The target is zebrafish WD repeat domain-containing protein 83 (wdr83): MAFPQPRPQAPQLPQHLWRTVDCQQGAVRAVRFNADGNYLLTCGSDKSLKLWSVSRGTLLKTYSGHGYEVLDADGSYDNSQLCSCSSDKTVILWDVASGQVTRKLRGHAGKVNCVQFNEEATVMLSGSIDGTVRCWDTRSRRMEPIQILDESQDGISSLKVSEHELLTGSVDGRVRRYDLRMGQLQVDYIGSPITCVCFSRDGQCTLSSSLDSTVRLLDKSTGEMLGEYSGHVNKGYKLDCCLTDKDTHVLSCSEDGHVYYWDLVEGSLTLKLPVGKAVVQSLSFHPTEPRLLTSMEGRVQVWGAEPEDAAENES

The starting binder is a nanobody, numbered sequentially along its chain: QVQLVETGGGLVQPGGSLRLSCTASGFTFSTYWMNWVRQAPGKGLEWLSGISSGGSYTSYADSVKGRFTISRDNAKNTLYLQMNSLQPDDTAVYFCARSEIYGDSHLGYFDYWGQGTQVTVSS

Folding the sequences together gives this model.
Amino acid sequence: MAFPQPRPQAPQLPQHLWRTVDCQQGAVRAVRFNADGNYLLTCGSDKSLKLWSVSRGTLLKTYSGHGYEVLDADGSYDNSQLCSCSSDKTVILWDVASGQVTRKLRGHAGKVNCVQFNEEATVMLSGSIDGTVRCWDTRSRRMEPIQILDESQDGISSLKVSEHELLTGSVDGRVRRYDLRMGQLQVDYIGSPITCVCFSRDGQCTLSSSLDSTVRLLDKSTGEMLGEYSGHVNKGYKLDCCLTDKDTHVLSCSEDGHVYYWDLVEGSLTLKLPVGKAVVQSLSFHPTEPRLLTSMEGRVQVWGAEPEDAAENES
Amino acid sequence: QVQLVETGGGLVQPGGSLRLSCTASGFTFSTYWMNWVRQAPGKGLEWLSGISSGGSYTSYADSVKGRFTISRDNAKNTLYLQMNSLQPDDTAVYFCARSEIYGDSHLGYFDYWGQGTQVTVSS
Repeated sequence: MAFPQPRPQAPQLPQHLWRTVDCQQGAVRAVRFNADGNYLLTCGSDKSLKLWSVSRGTLLKTYSGHGYEVLDADGSYDNSQLCSCSSDKTVILWDVASGQVTRKLRGHAGKVNCVQFNEEATVMLSGSIDGTVRCWDTRSRRMEPIQILDESQDGISSLKVSEHELLTGSVDGRVRRYDLRMGQLQVDYIGSPITCVCFSRDGQCTLSSSLDSTVRLLDKSTGEMLGEYSGHVNKGYKLDCCLTDKDTHVLSCSEDGHVYYWDLVEGSLTLKLPVGKAVVQSLSFHPTEPRLLTSMEGRVQVWGAEPEDAAENES
Repeated sequence: QVQLVETGGGLVQPGGSLRLSCTASGFTFSTYWMNWVRQAPGKGLEWLSGISSGGSYTSYADSVKGRFTISRDNAKNTLYLQMNSLQPDDTAVYFCARSEIYGDSHLGYFDYWGQGTQVTVSS
């Protein structure tokens, strides 16, 4: 009697469309998973922020208060708060359950491109085309920032926070990493306007996308370039990049309507995922599962590693 | 209200130079990308050059690369285009334009335009 053969181990890459959400928000400028990956946020050119259930694809709440397009958002680790930033030059802190504005923070001189909580949600960090990063205390009644970082010579396009580190990308072609405990700054020169930055899941690398249509992986401690990924189109938009849930692949949005996947180590193109016929502006990868969000115009799509119907029947 | 006013156009001989200026008012100039666009007689709009809000990044269309130089002075709210080695096919109305996104060849993304200034290259 022959033993059942084990199924081949295939890459766990989200390439099967599970769901399409028509957000009714105009263009969706950013799509973001929450910290546990069960909810998603959509940032609308119609000035709205919306919260959705990932599994059901259903709208849970609409947050209205920005005067212009919402450009980015983040959820706190405990799902109690949201922050958002906008072309109206403000950062808003929201109470999730009530939908009310807890605080509307002014001070940036231009549109605010990116926003994130620190891990404890005691601070919000915002980056603006005015070239500054501003730090805001979430628990204080103060309306002024507790710190302003003005090292950049041009606009801030992207920022990410991990533990005690702040990573920023600037139009001046530089990726900056601030060690907030030691007061140190490390600068890596890319040479083209940065559109997105992130940390690897293991915290050892940084990833950046830039307007030279190239994504680069750098060793965090030395600044050595470990990988370079191209073939996509990024010439005029602030497009997202990321790493997969297990740091096996690099992803990038593209102006040609695809999401590109490269093998992290080999640098070879693994998948060119057709999302549609317009610019894929934003993506977000699930924190722990092979699941991807994409935005293209007013549409958000959820992608999984296996066909949804086939997964139900598998056993 | 947003205003963009171009100056510095005129008549010049082939091989000559001109410097265009665009004075901005009604908005925070230093937080916007700025662009130069031209329209030759009987032709469509042609994007020429863009400059980032802080001035650290510039880009050019192939047709003008090496001959034209974009710059800005954020203290004076002024955008510039230095045009060298002008030829008759550079004859056009020249516009400055404000961009909501990076200004590479996507003319529909410019939200405010100046009235334009005429440049004529003729012997």

None of these binders has been made or tested, so every structure and binding effect is a prediction.

## Design 1

Q: Binder Gly103 in CDR3 has no steady contact, and Asp104 grazes target Lys235. Is G103W+D104E bad news for binding?

A: Neither good nor bad, by prediction, so the baseline stays. Trp103 packs against a target patch including Val171, Leu211 and Tyr237, and Glu104 hydrogen-bonds to that tyrosine. The pose shifts and binder Tyr109 loses its contacts, perhaps offsetting the gains.

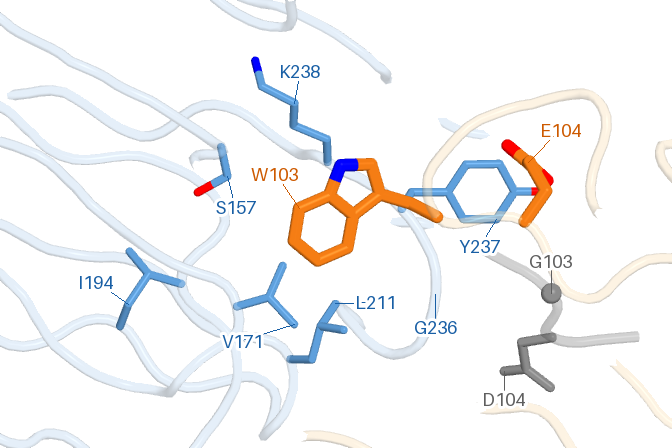
G103W+D104E near target Val171, Leu211 and Tyr237, with old side chains gray, new ones orange and target residues blue. Here and below, any dashes link polar atoms that lie close in one sampled model; a bond that most other predictions lack is treated as absent in the text.

## Design 2

Q: Binder Tyr102 covers target Val171, Leu211, Gly236 and Tyr237, while Asp104 grazes Lys235. Is Y102E+D104E a poorer binder than the baseline?

A: Yes, it is predicted to be poorer and is discarded. In a shifted pose, Glu102 meets target Lys111 and Ile129, and Glu104 forms salt bridges with Arg29 and Lys111. These probably cannot replace aromatic packing on the hydrophobic patch.

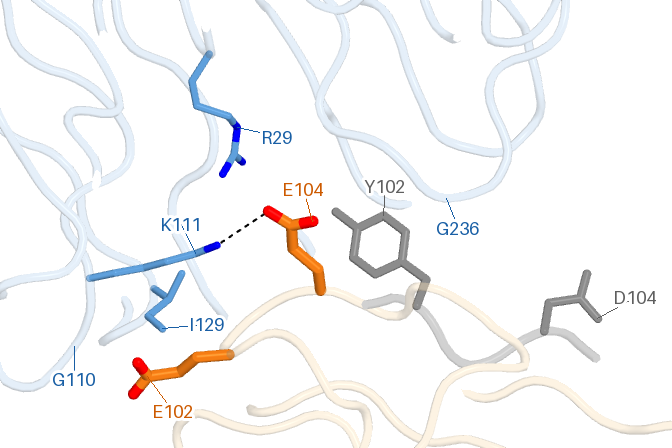
Y102E+D104E near target Arg29, Lys111 and Ile129.

## Design 3

Q: Binder Ser52 in CDR2 hydrogen-bonds to target Asp154. Does S52F do anything to binding?

A: Yes, it greatly weakens predicted binding and is discarded. No reliable pose emerges, but phenylalanine lacks serine's hydroxyl and may crowd the loop.

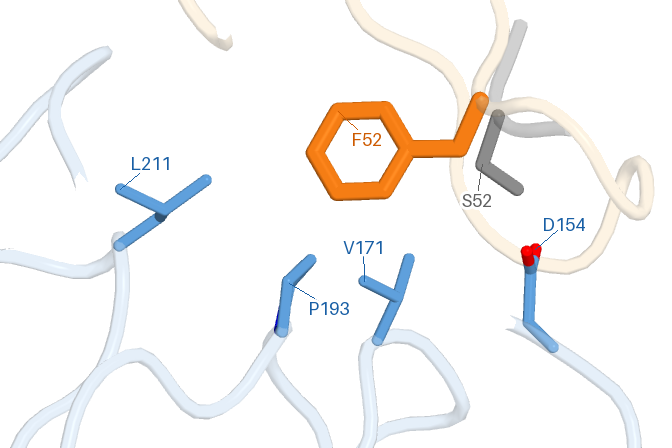
S52F near target Asp154 and Val171.

## Design 4

Q: Binder Ser56 contacts target Asp154 and Asp172, Tyr102 covers the hydrophobic patch, and Gly103 has no steady partner. Would dropping S56T+Y102E+G103W mean missing a better binder?

A: Yes, it is predicted to bind better and becomes the baseline. The pose shifts, Trp103 takes over the patch, and Glu102 forms a salt bridge with target Lys111. Thr56 keeps serine's contacts and adds target Gln153. Tryptophan may free position 102 to carry a charge, though no mutation is isolated here.

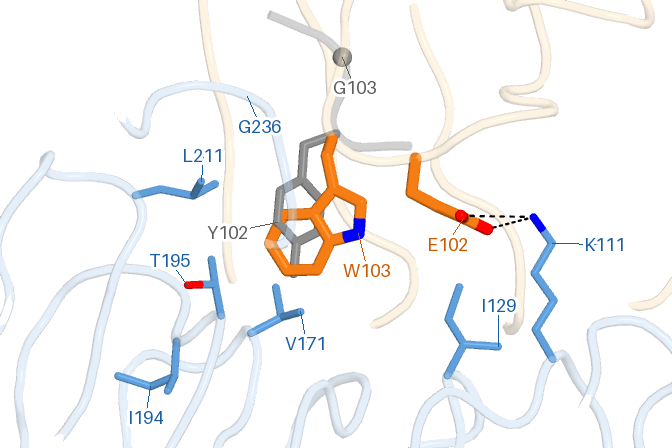
Y102E+G103W near target Lys111, Val171 and Leu211.

## Design 5

Q: Binder Ser59, Ser99, Ile101 and Ser105 all lack steady contacts. What does S59Y+S99L+I101D+S105M do to target engagement?

A: Predicted engagement is stronger, making this the baseline. Asp101 pairs with target Arg29 and Lys111 despite nearby Glu69, and Met105 rests on target Gly236. Tyr59 and Leu99 gain no steady contact. The salt bridges plausibly help, but the mutations' effects cannot be separated.

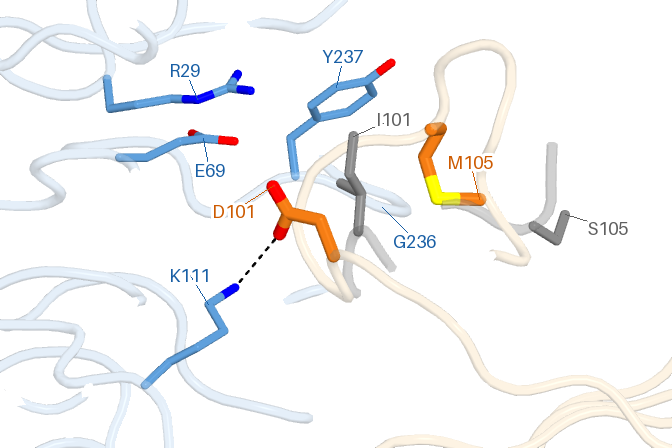
I101D+S105M near target Arg29, Glu69, Lys111 and Gly236.

## Design 6

Q: Binder Ser30 in CDR1 and Glu100 have no steady partners, and Asp104 brushes target Gly236 and Tyr237. Does S30R+E100P+D104E reduce binding?

A: No, predicted binding holds, and the baseline stays. Arg30 hydrogen-bonds to the target's Asp130 backbone, Pro100 grazes its Lys111, and Glu104 pairs with its Arg29. The new polar bonds may merely repay the cost of shedding water.

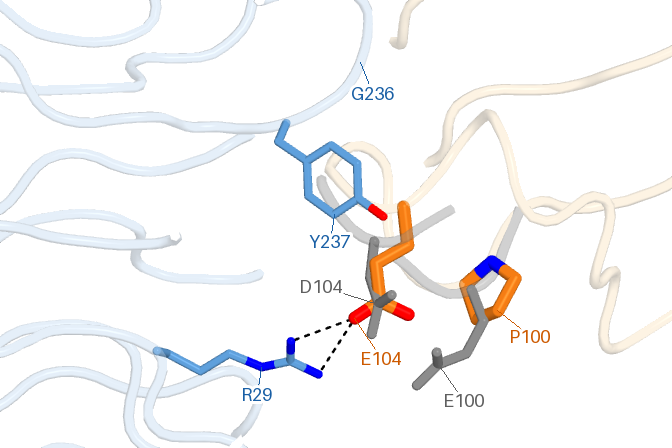
E100P+D104E with target Arg29, Gly236 and Tyr237.

## Design 7

Q: Binder Asp104 only brushes target Gly236 and Tyr237. Is D104A bad news for binding?

A: No, the predicted effect is neutral, and the baseline stays. Ala104 brushes the same residues, while binder His106 gains hydrogen bonds to the target backbone. The aspartate appears dispensable.

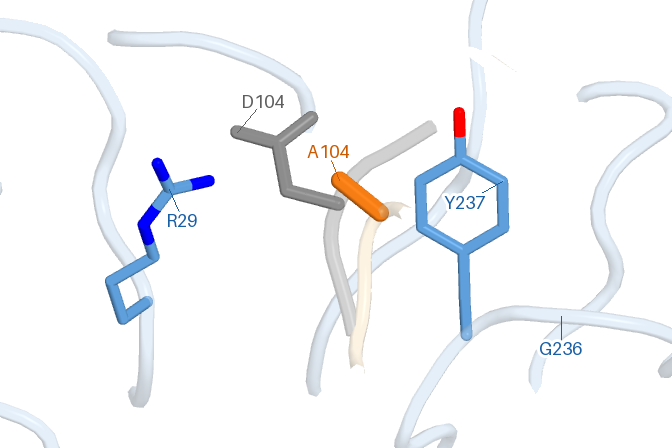
D104A near target Arg29, Gly236 and Tyr237.

## Design 8

Q: Neither Ser30 nor Leu107 of the binder steadily touches the target. Is S30R+L107S a poorer binder than the baseline?

A: No, it is modelled as equivalent and is not kept. Arg30 skims target Ala109 and Asp130, and Ser107 finds no partner, which may explain the indifference.

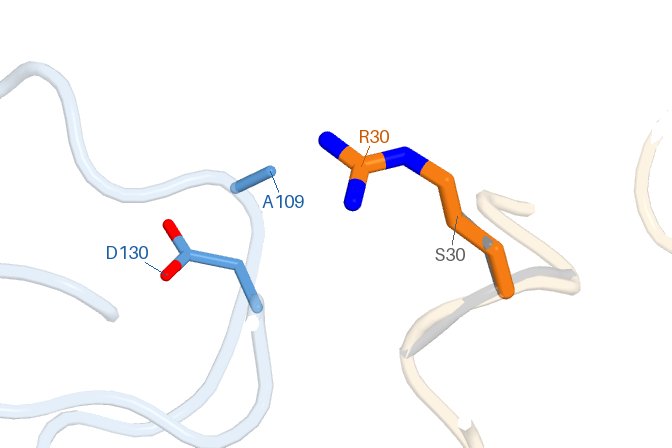
S30R near target Ala109 and Asp130.

## Design 9

Q: Binder Thr31 in CDR1 lies against target Ala109, Gly110 and Asp130. Does T31S do anything to binding?

A: Not really: the prediction is neutral, and threonine stays. Ser31 hydrogen-bonds to the target's Ala109 backbone, perhaps compensating for lost packing.

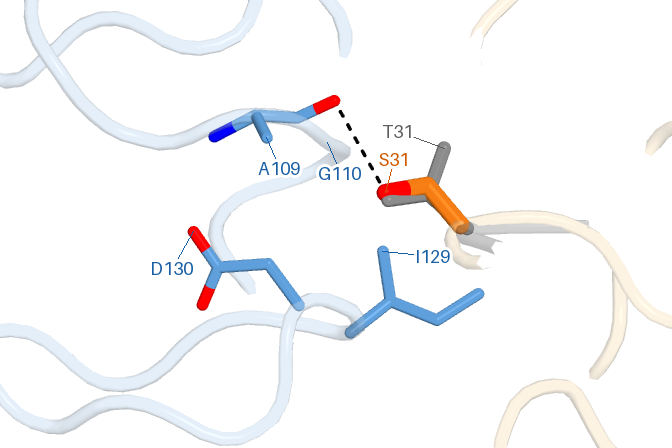
T31S near target Ala109, Gly110 and Asp130.

## Design 10

Q: Binder Ser30 and Tyr109 lack steady contacts, and Asp104 brushes target Gly236 and Tyr237. Would dropping S30R+D104E+Y109T mean missing a better binder?

A: No, predicted binding is about the same, so it is dropped. Arg30 bonds to target Asp130 and Glu104 to target Arg29 and Gly236, while Thr109 stays uninvolved. Binder Tyr57 and Trp103 lose some packing, possibly cancelling the gains.

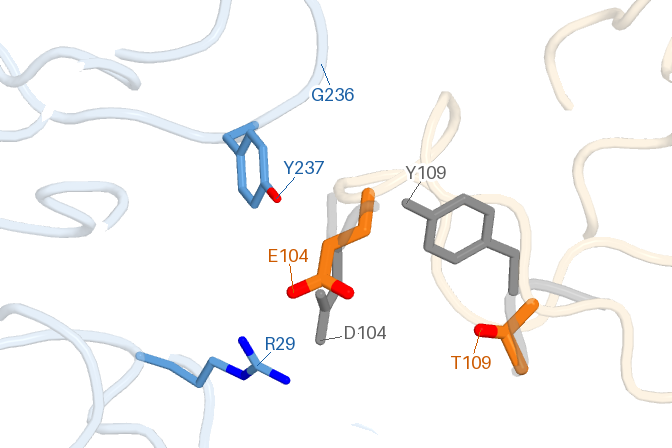
D104E+Y109T with target Arg29, Gly236 and Tyr237.

## Design 11

Q: Binder Asp104 and His106 lightly touch the target's Tyr237 loop, while Ser30 and Leu107 lack partners. What does S30R+D104E+H106F+L107S do to target engagement?

A: Predicted engagement is slightly stronger, and this becomes the baseline. Arg30 and Glu104 again bond to target Asp130 and Arg29, respectively. Phe106 rests on target Gly236, and Ser107 hydrogen-bonds to target Tyr237. Fuller coverage of that loop may help. Only H106F is previously untried, but the gain could depend on the combination.

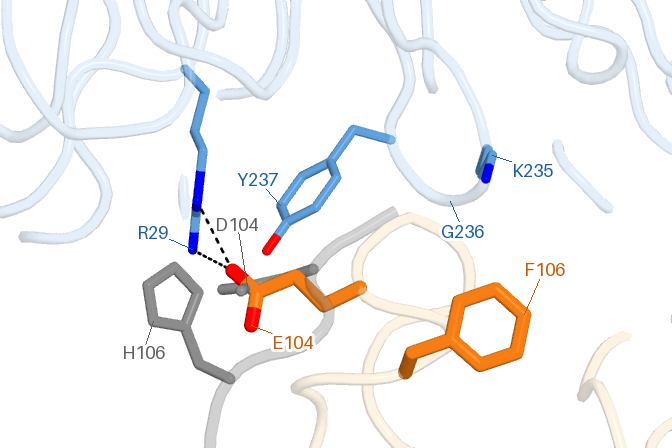
D104E+H106F near target Arg29, Gly236 and Tyr237.

## Design 12

Q: The backbone of binder Glu100 now hydrogen-bonds to target Lys111. Does E100P reduce binding?

A: No, computed binding holds, and the baseline stays. Pro100 only grazes the lysine, and binder Ser107 loses its hydrogen bond, suggesting that neither bond is essential.

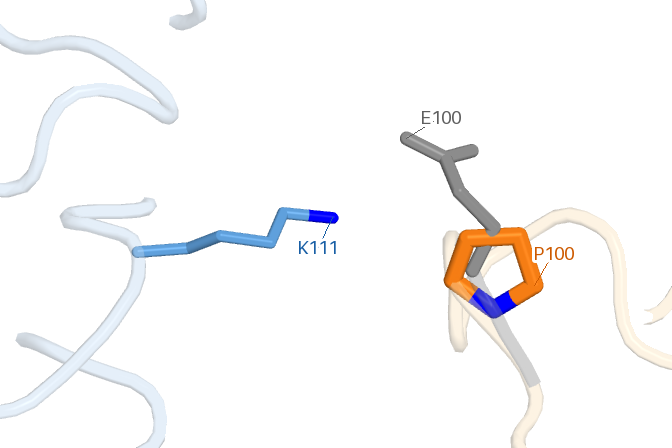
E100P near target Lys111.

## Design 13

Q: Binder Gly54 and Thr56 hydrogen-bond to target Asp154, and Trp103 covers the hydrophobic patch. Is G54N+T56K+W103D bad news for binding?

A: Yes, predicted binding is far worse, and it is discarded. With no dependable pose, contacts cannot explain the loss. The mutations may disturb both the CDR2 hydrogen bonds and the aromatic packing.

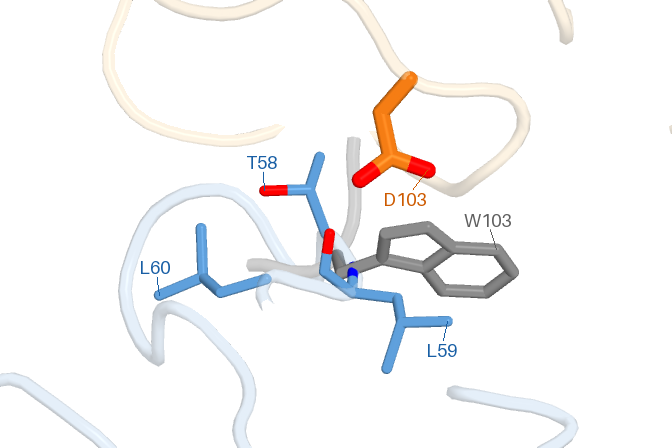
W103D with target Thr58, Leu59 and Leu60, the old binder overlaid on the new pose.

## Design 14

Q: Binder Glu100 bonds through its backbone to target Lys111, and Trp103 covers the patch. Is E100W+W103E a poorer binder than the baseline?

A: Yes, it is predicted to be far poorer and is discarded. Trp100 keeps the backbone bond and adds target Tyr68, but Glu103 makes only glancing contacts, and neighboring salt bridges rearrange. Losing Trp103 is the likely cause, though it is not isolated.

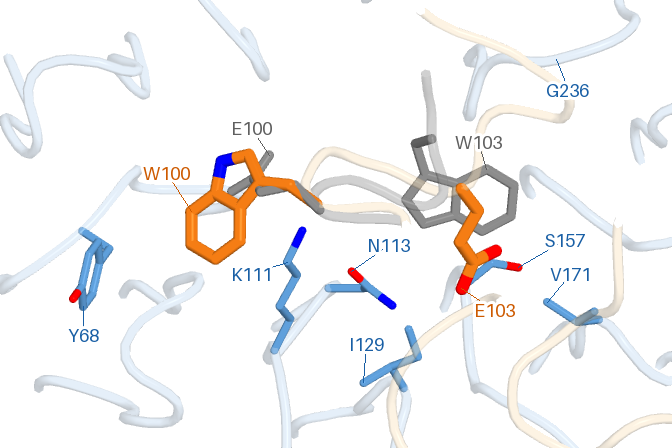
E100W+W103E near target Tyr68, Lys111 and Val171.

## Design 15

Q: Binder Thr28 skims target Ala109, Glu100 bonds to target Lys111, and binder Tyr109 has no steady contact. Does T28I+E100P+Y109T do anything to binding?

A: Not really: predicted binding is similar, and the baseline stays. Ile28 skims target Lys89 and Ala109, Pro100 grazes target Lys111, and Thr109 finds no partner. These side chains seem peripheral.

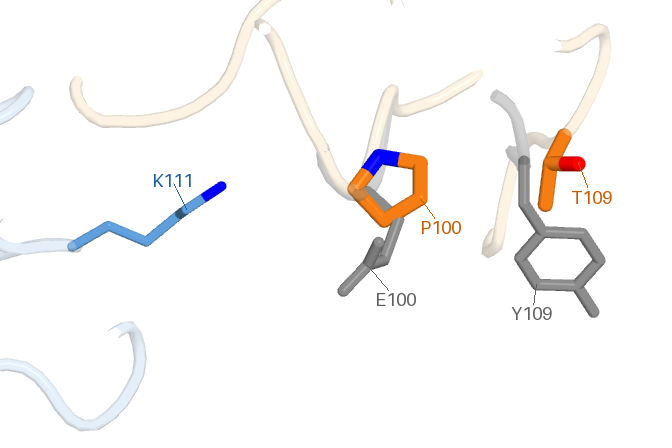
E100P+Y109T with target Lys111.

## What the predictions favor

Design 11 is the best overall and is predicted to bind far better than the start. It carries S30R+S56T+S59Y+S99L+I101D+Y102E+G103W+D104E+S105M+H106F+L107S.

Its sequence is: QVQLVETGGGLVQPGGSLRLSCTASGFTFRTYWMNWVRQAPGKGLEWLSGISSGGTYTYYADSVKGRFTISRDNAKNTLYLQMNSLQPDDTAVYFCARLEDEWEMFSGYFDYWGQGTQVTVSS

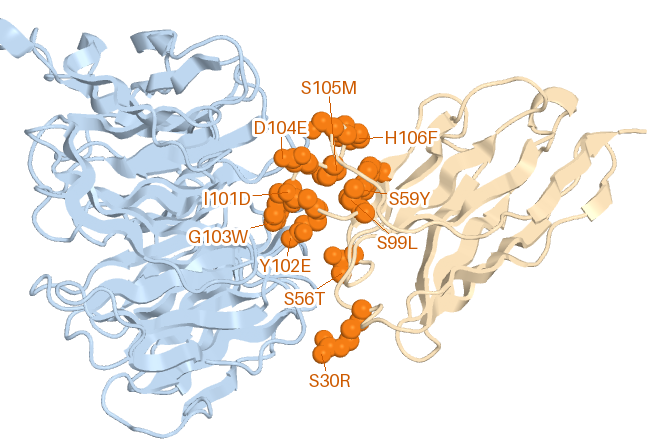
The final complex, with the target pale blue, the binder pale orange and side chains that differ from the start as orange spheres.

The predictions favor a large aromatic side chain on the target's Val171, Leu211 and Tyr237 patch, supplied here by binder Trp103. Around it, they favor acidic residues at binder positions 101 and 102, facing target Lys111. Glu104 reaches target Arg29, though an acid there appears optional. Binder Met105, Phe106 and Ser107 line the target's Gly236 and Tyr237 loop, with individual contributions unresolved.

In CDR2, the favored designs keep small residues at positions 52 to 56, whose hydroxyls and backbone hold target Asp154. Binder positions 28, 30, 31 and 109 tolerate the substitutions tried, and position 100 accepts proline. The predictions argue against bulk at 52, an acid in place of Trp103, and removing Tyr102 without another aromatic residue to cover the patch.